The binder, a nanobody, covered a patch of a DUF3168 domain-containing protein from Roseobacteraceae made up of the helix at the start of the chain and nearby loops and strands. All structures and outcomes here were computed, and none was measured in an assay.

Target sequence: MEEALTTLVLGHAPLRDLVGGRVHWLRQPRDAEGFPYVNLTLVSDLHAYHMEGPSGLHRTRVQTDTWAETYGTATSVRRALTDHLSGFRGREGAIRFQGIFVGEARDFNDETTGGERQLFRASVDLDISWNEEV

Starting nanobody: QVQLQESGGGLVQAGGSLRLSCAASGSISSTDYRGWYRQAPGKQRELLASIGSGGLEVYADSVKDRFTISRDNAKNTVYLQINSLKPEDTAVYYCNSLVIRGGVAYDDYWGQGTQVTVSS

Structure prediction before any mutation:
């Protein structure tokens, strides 16, 4: 599912213009270079069940974090991301997105700077309903 | 190594159509992400359409109803059908390929470009 979501995100022209290819998953030490960039974090992945067993449906929460050198850039990237993803349905290979729902937005100022540079973080969670198709 | 070659550009009247091709050779997988961009003189390059390794198509709003991306994996070729052309569509059109692996994208390869000129 991660590669399918990355493909979907990088296909959105307004987002791609702002971040280029700087969309990362936090599974390994981050090697991010330049700003702005987007980090994606798997928060939870739940399989839906019904009386006959697993339905094949997944409900996945992904946290998105935009890191930028200005507040305006951070929120612009998050808006481009949510405008594209809110209510999305579609298929990438074996992955069928049944719907992507945008959660609560959160802003973080200055709490992430480690020195002279000030960075801004704009966060929003995605609730993703998806299944594998045969 | 990896090479992308665009073709199918040319001069066309407003309202006309063209089909652009992007043939890949070398080590580019036919399943890699492909994008079509254009760049008009004095403007920044803009993404028009993309097709993922699993067939997901995404379009820019400015071209959504006029352009169609497609892929022929047997020929390792991606197409952009461009319909109802307007003079503002005049630009050099570029093909791009990305590798998306483990959720990480690379800006790996670009073609040389093909000129599309739309006369009024």
């Amino acid at each position: 599912m991660e590669e399918a979501l990355t493909t979907l995100v990088l296909g959105h022209a307004p987002l791609r213009d702002l971040v280029g290819g700087r969309v990362h998953w936090l599974r390994q030490p981050r090697d991010a270079e330049g700003f702005p960039y987007v980090n994606l974090t798997l928060v939870s992945d739940l399989h839906a069940y019904h009386m006959e067993g697993p339905s094949g449906l997944h409900r996945t929460r992904v946290q998105t974090d935009t890191w930028a050198e200005t507040y305006g850039t951070a929120t612009s990237v998050r808006r481009a991301l949510t405008d594209h993803l809110s209510g999305f349905r579609g298929r990438e290979g074996a992955i069928r997105f049944q719907g992507i729902f945008v959660g609560e937005a959160r802003d973080f100022n200055d709490e992430t700077t480690g020195g002279e540079r000030q960075l801004f973080r704009a966060s929003v969670d995605l609730d993703i309903s998806w299944n594998e198709e045969v | 190594q990896v090479q992308l070659q665009e073709s199918g550009g040319g001069l066309v009247q407003a309202g006309g159509s063209l089909r652009l091709s992007c043939a890949a050779s070398g080590s580019i997988s036919s399943t890699d992400y492909r994008g079509w961009y254009r760049q008009a003189p004095g403007k920044q390059r803009e993404l028009l359409a993309s097709i993922g390794s699993g067939g997901l198509e995404v379009y820019a709003d400015s071209v959504k109803d006029r352009f169609t991306i497609s892929r022929d994996n047997a020929k390792n070729t991606v197409y952009l059908q461009i319909n109802s052309l307007k003079p503002e569509d005049t630009a050099v059109y570029y093909c791009n390929s990305l590798v998306i692996r483990g959720g990480v994208a690379y800006d790996d390869y670009w073609g040389q470009g093909t000129q599309v000129t739309v006369s009024s």

Numbering runs sequentially along each chain, without an antibody scheme. Mutations were always in the binder, and each trial was compared with the working design, the best one up to that point.

## Trial 1: Y33→I and G52→S

Y33 in CDR1 hydrogen-bonded to the target's R16 and the backbone of L10, while G52 in CDR2 grazed T7 and E92. The double mutant was expected to be a much weaker binder and was dropped. It had no reliable pose, and the two mutations' effects could not be separated.

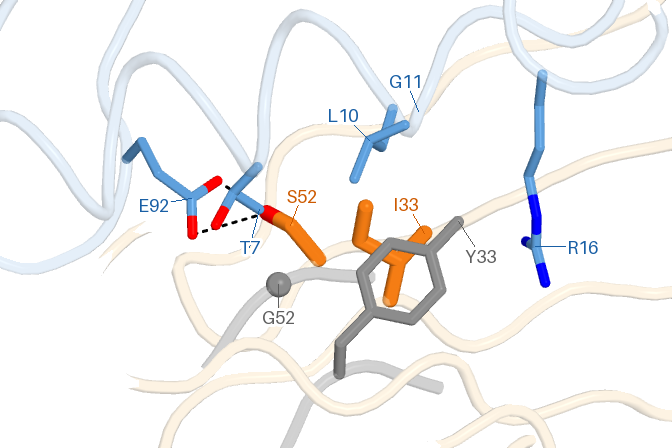
Y33→I and G52→S near target T7, L10, R16 and E92, with old side chains gray, new ones orange and target residues blue. In every panel, a dashed line is a polar contact in that particular model; the text goes by what most predictions agree on, which may be fewer bonds.

## Trial 2: S53→R and L56→R

Both CDR2 residues hydrogen-bonded to the target's E92, and L56 also lay against L8, R91 and E92. The pair was predicted to be very harmful and was discarded. No dependable pose emerged, possibly because a charge at 56 suited neither the nonpolar L8 nor the positive R91.

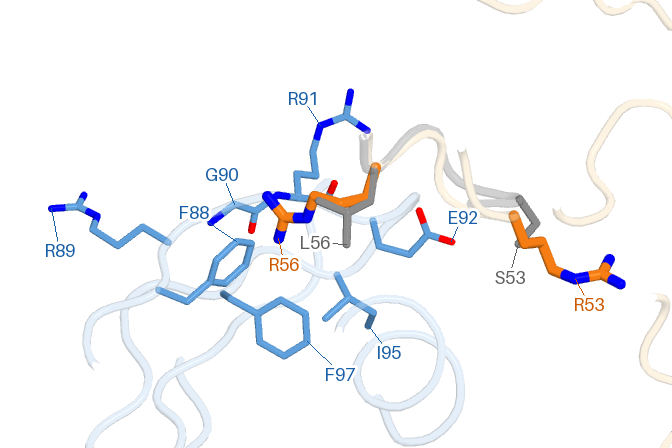
S53→R and L56→R overlaid on the earlier pose, near target F88, R91 and E92.

## Trial 3: G102→K

The backbone of G102 in CDR3 hydrogen-bonded to the target's E3. Lysine was expected to make a far weaker binder, so glycine stayed. Despite the prospect of pairing with E3, the variant could not be placed with confidence. The loop may have needed glycine's flexibility.

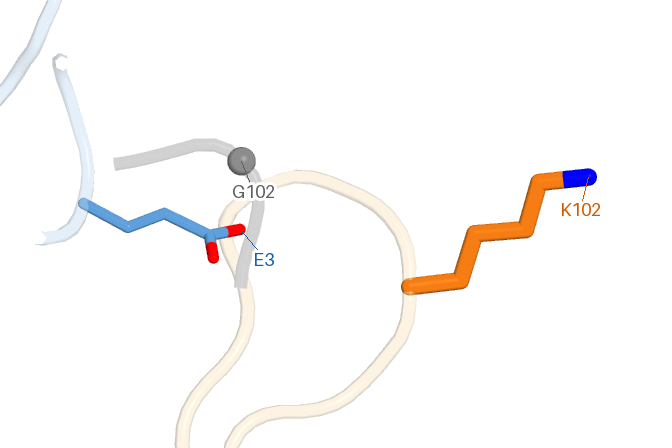
G102→K overlaid on the earlier pose, beside target E3.

## Trial 4: G102→D

Aspartate replaced the same glycine, whose backbone bonded to the target's E3. This was predicted to be harmful and was not kept. The pose was again uncertain. With both charges unfavorable, adding a side chain at all seemed the likelier problem.

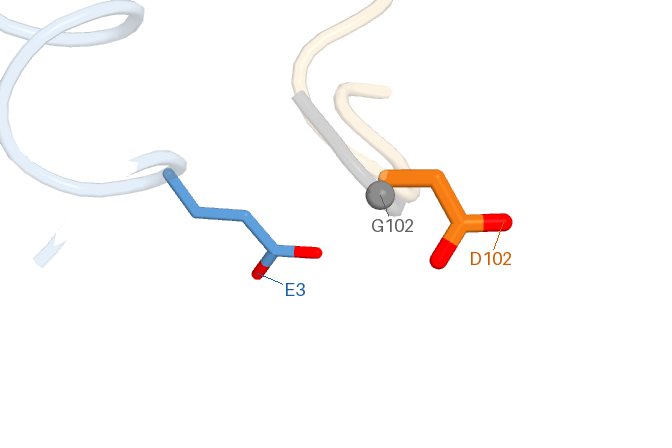
G102→D beside target E3.

## Trial 5: G52→L

G52 made only light contact with the target's T7 and E92. With leucine there, the nanobody was expected to be a much weaker binder, and the mutation was dropped. No credible pose was found, perhaps because there was little room between CDR2 and the helix.

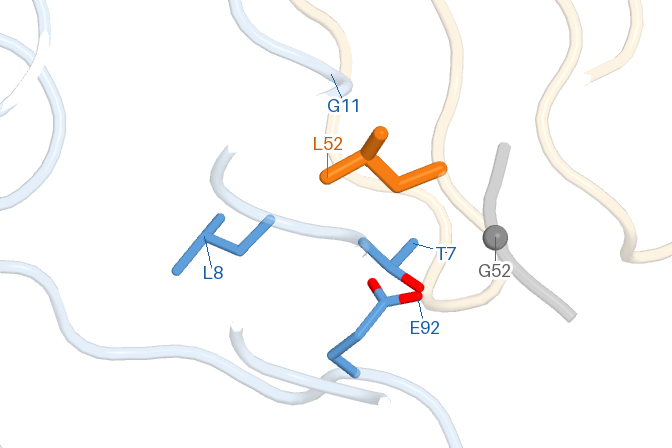
G52→L near target T7, L8, G11 and E92.

## Trial 6: A105→R

A105 in CDR3 brushed the target's L10, G21 and V23. Arginine was predicted to be very harmful and was rejected. It gave no trustworthy pose, and a long, charged side chain probably fitted this nonpolar spot poorly.

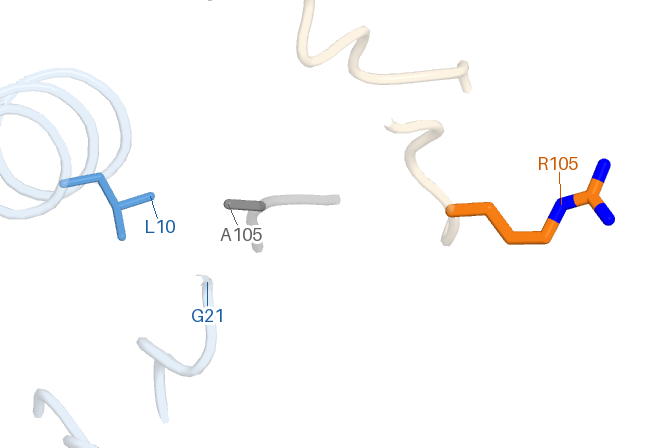
A105→R overlaid on the earlier pose, near target L10 and G21.

## Trial 7: S53→R and V58→I

In CDR2, S53 hydrogen-bonded to the target's E92 through both side chain and backbone, and V58 rested on G11. The variant was expected to be a stronger binder and became the working design.

R53 kept the backbone bond to E92 and formed a salt bridge with E3, while I58 reached beyond G11 to L8 and H84. Either gain could have helped. Since R53 was tolerated here, L56→R became the main suspect in trial 2.

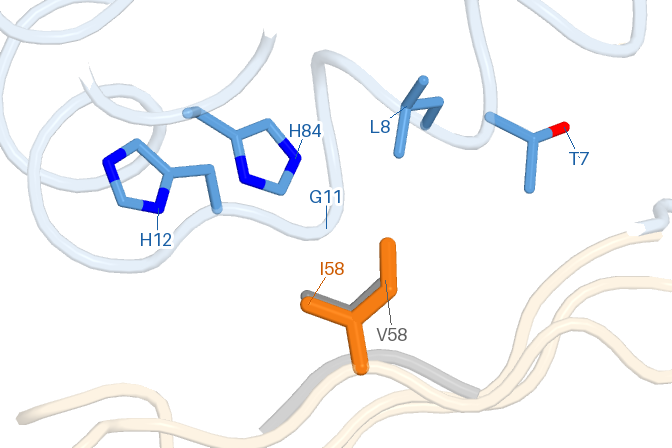
V58→I near target L8, G11 and H84.

## Trial 8: I100→N

I100 in CDR3 lay against T6 and T7 of the target's helix. The prediction made asparagine very harmful, and isoleucine was retained. No reliable pose remained, plausibly because an amide could not replace nonpolar packing against the threonines.

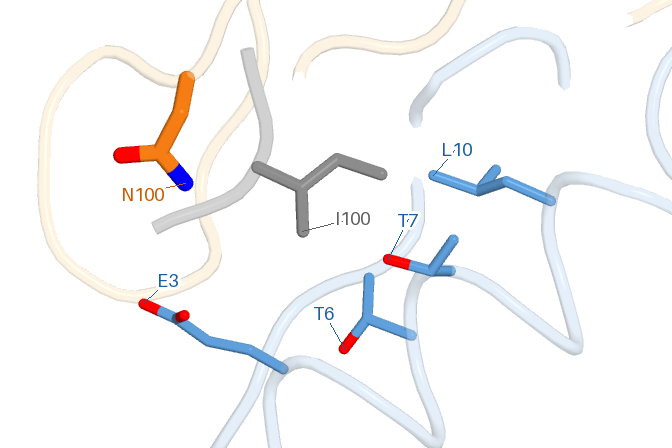
I100→N near target E3, T6, T7 and L10.

## Trial 9: G54→D and G102→L

The backbone of G54 in CDR2 hydrogen-bonded to the target's E92 and G93, and G102 now only skimmed E3. A much weaker binder was expected, so neither mutation was kept. The pose was unresolved. Aspartate may have repelled E92, or losing either glycine may have distorted its loop.

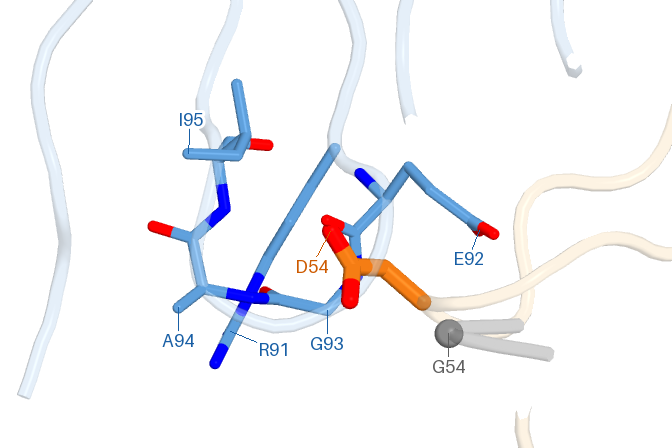
G54→D overlaid on the earlier pose, near target R91, E92 and G93.

## Trial 10: L56→Y and G102→P

L56 nestled against the target's L8, F88, R91 and E92, with a backbone bond to E92, while G102 grazed E3. Together the mutations were predicted to be very harmful and were set aside. The variant had no dependable pose. Tyrosine may have been too bulky or proline too rigid.

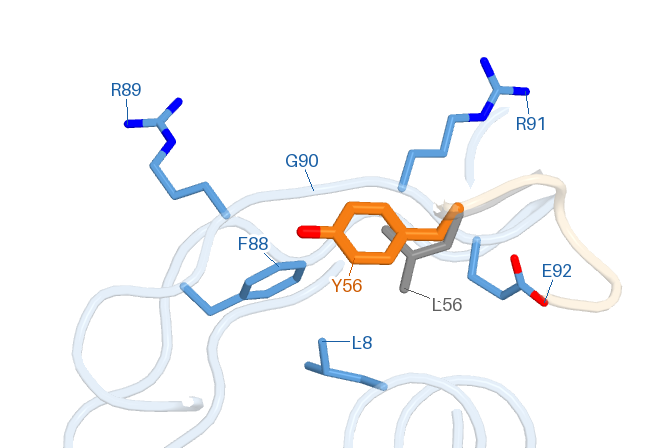
L56→Y overlaid on the earlier pose, near target L8, F88, R91 and E92.

## Trial 11: I100→H

Histidine replaced the isoleucine that rested on the target's T6 and T7. This variant was expected to be a far weaker binder and was dropped. Like asparagine, histidine left the pose uncertain, which suggested that this stretch of helix preferred an aliphatic partner to a polar one.

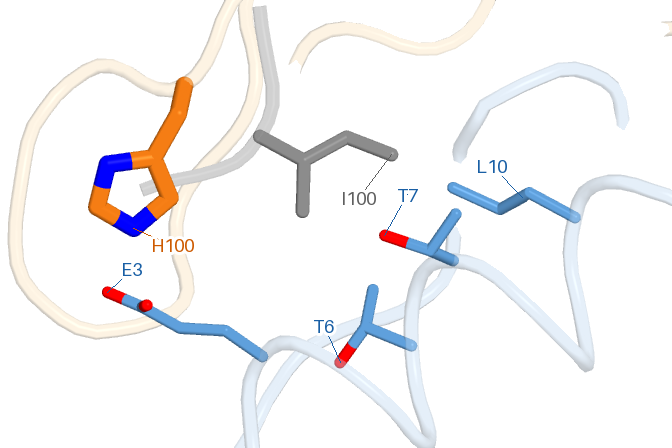
I100→H near target E3, T6, T7 and L10.

## Trial 12: G102→K and G103→V

G102 lightly touched the target's E3, and the backbone of G103 hydrogen-bonded to T6. The combination was predicted to be very harmful and was discarded. No convincing pose appeared. Lysine alone had done similar damage in trial 3, so little could be concluded about valine.

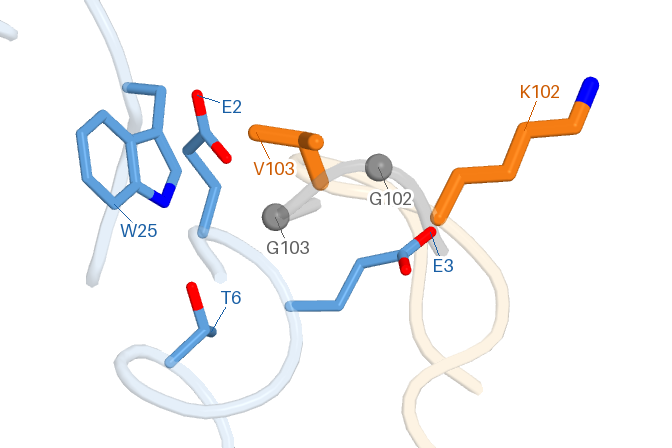
G102→K and G103→V near target E2, E3, T6 and W25.

## Trial 13: A105→V

A105 sat in loose contact with the target's L10 and G21. Valine was predicted to be helpful and joined the working design.

V105 still made only light contact, now with T6 as well. Elsewhere, the binder's L98 settled against the target's R16, while I100 lost its packing on T7. A small nonpolar addition may have filled space where arginine did not fit, though the contacts did not clearly explain the gain.

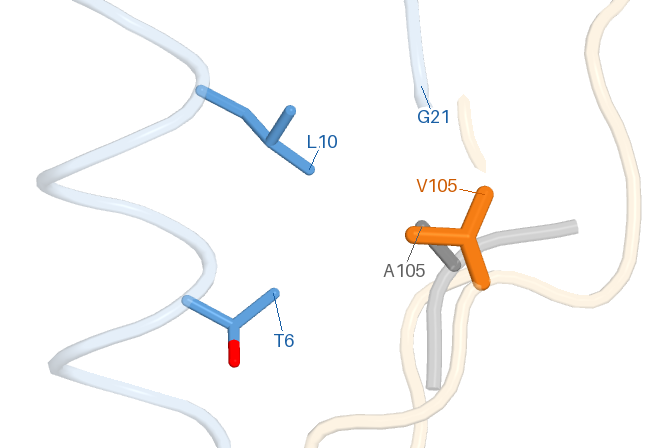
A105→V near target T6, L10 and G21.

## Trial 14: R53→S and I58→N

R53 had a salt bridge to the target's E3 and a backbone bond to E92, and I58 touched L8, G11 and H84. The result was expected to be a much weaker binder, and the working design stood.

S53 hydrogen-bonded to E92 but lacked the salt bridge. N58 touched only G11, and the framework residue L47 lost its own contact with G11. The lost charge pair, the reduced packing or both could have been responsible.

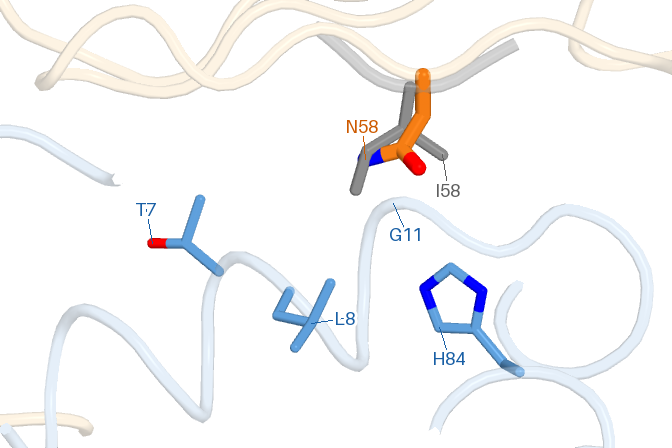
I58→N near target L8, G11 and H84.

## Trial 15: G103→R

G103 hydrogen-bonded through its backbone to the target's T6. Arginine was predicted to be harmless but no improvement, so it was not carried forward.

R103 lay against E2 and W25 and formed a salt bridge with E2, and the binder's G102 gained a backbone bond to E3. The bond to T6 disappeared, which may have offset those gains.

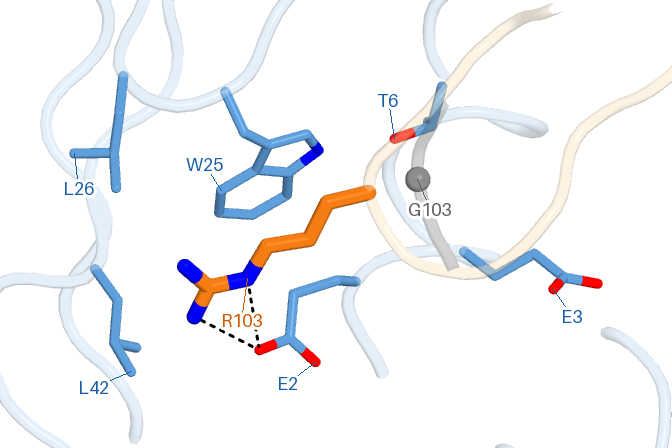
G103→R near target E2, E3, T6 and W25.

## Trial 16: Y33→L

Y33 hydrogen-bonded to the target's R16 and the backbone of L10. With leucine, the nanobody was expected to be a stronger binder, and this became the working design.

L33 packed against T7 and L10. The binder's S50 gained packing and a hydrogen bond to the backbone of G11, and V105 closed in on G21. In exchange, Y37 lost contact with R16, L47 with G11, and R53 its salt bridge to E3. Leucine probably fitted the helix more snugly than tyrosine. Isoleucine's poor showing in trial 1 could have reflected its different branching or the accompanying G52→S.

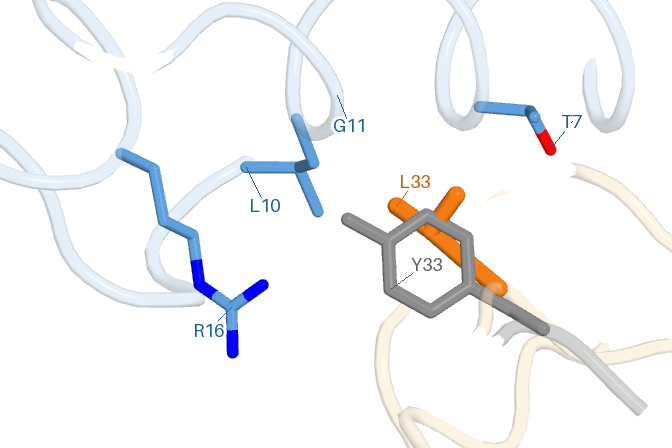
Y33→L near target T7, L10, G11 and R16.

## Trial 17: T31→S

T31 in CDR1 leaned on the target's E3. Serine was predicted to be harmless, with no real benefit, and threonine stayed. S31 only grazed E3, suggesting that this packing contributed little.

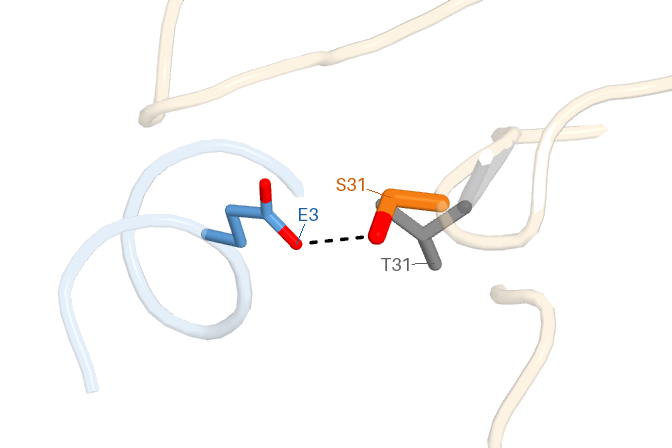
T31→S beside target E3.

## Trial 18: I58→N

I58 rested on the target's L8 and G11. Asparagine was expected to give a weaker binder and was not adopted.

N58 touched only G11. In the rest of CDR2, G54 lost its backbone bond to G93, G55 its bond to E92, and L56 its packing on L8. New contacts of the binder's L47 with D17 and of I100 with T7 apparently did not compensate. Isoleucine therefore seemed to help hold the whole loop against the target.

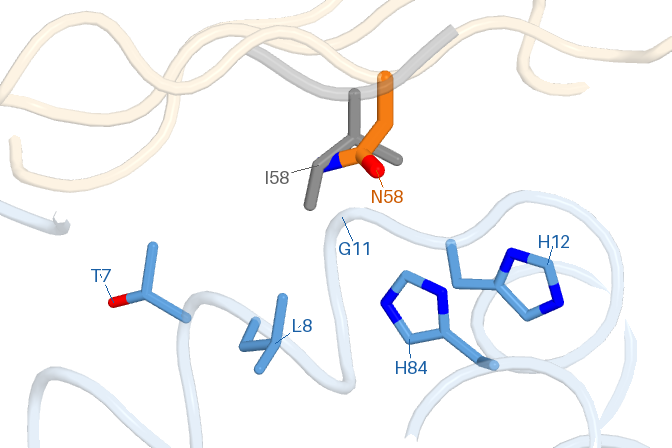
I58→N near target L8, G11 and H84.

## The final design

The best design came from trial 16 and carried Y33→L, S53→R, V58→I and A105→V. It was expected to be a much stronger binder than the starting nanobody, and its interface was modelled with confidence.

Final sequence: QVQLQESGGGLVQAGGSLRLSCAASGSISSTDLRGWYRQAPGKQRELLASIGRGGLEIYADSVKDRFTISRDNAKNTVYLQINSLKPEDTAVYYCNSLVIRGGVVYDDYWGQGTQVTVSS

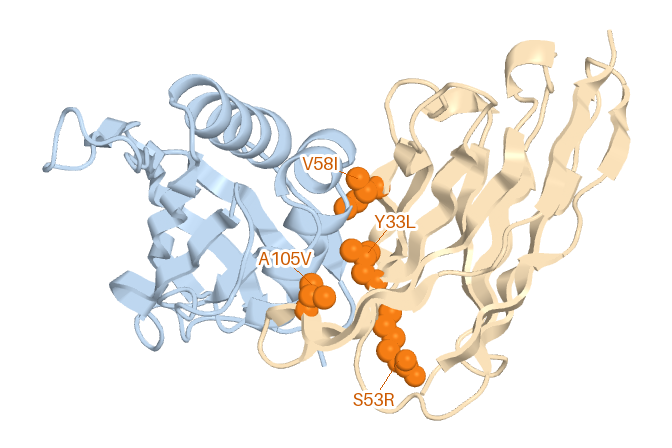
The final complex, with the target pale blue, the binder pale orange and side chains that differ from the start as orange spheres.

## What the target wanted from a binder

The predictions favored aliphatic side chains along the target's first helix: binder L33 on T7 and L10, I58 on L8 and G11, and I100 on T6, with a modest V105 against G21. L56, on L8 and E92, also seemed worth keeping, though it was only changed in pairs. The binder's L47, N96 and L98 met the target's R16 but were never varied.

Much of the polar contact came from the binder's backbone, with positions 53 to 56 bonding to the target's E92, G54 also to G93, and G102 and G103 to E3 and T6. Glycine was favored at 52 and 102, whereas 103 tolerated arginine.

Salt bridges offered no clear advantage, since the one from R103 brought no predicted gain and the final design lacked the one from R53. The predictions argued against polar side chains at 58 and 100, a long charged one at 105, bulk at 52 and every replacement tried at 102.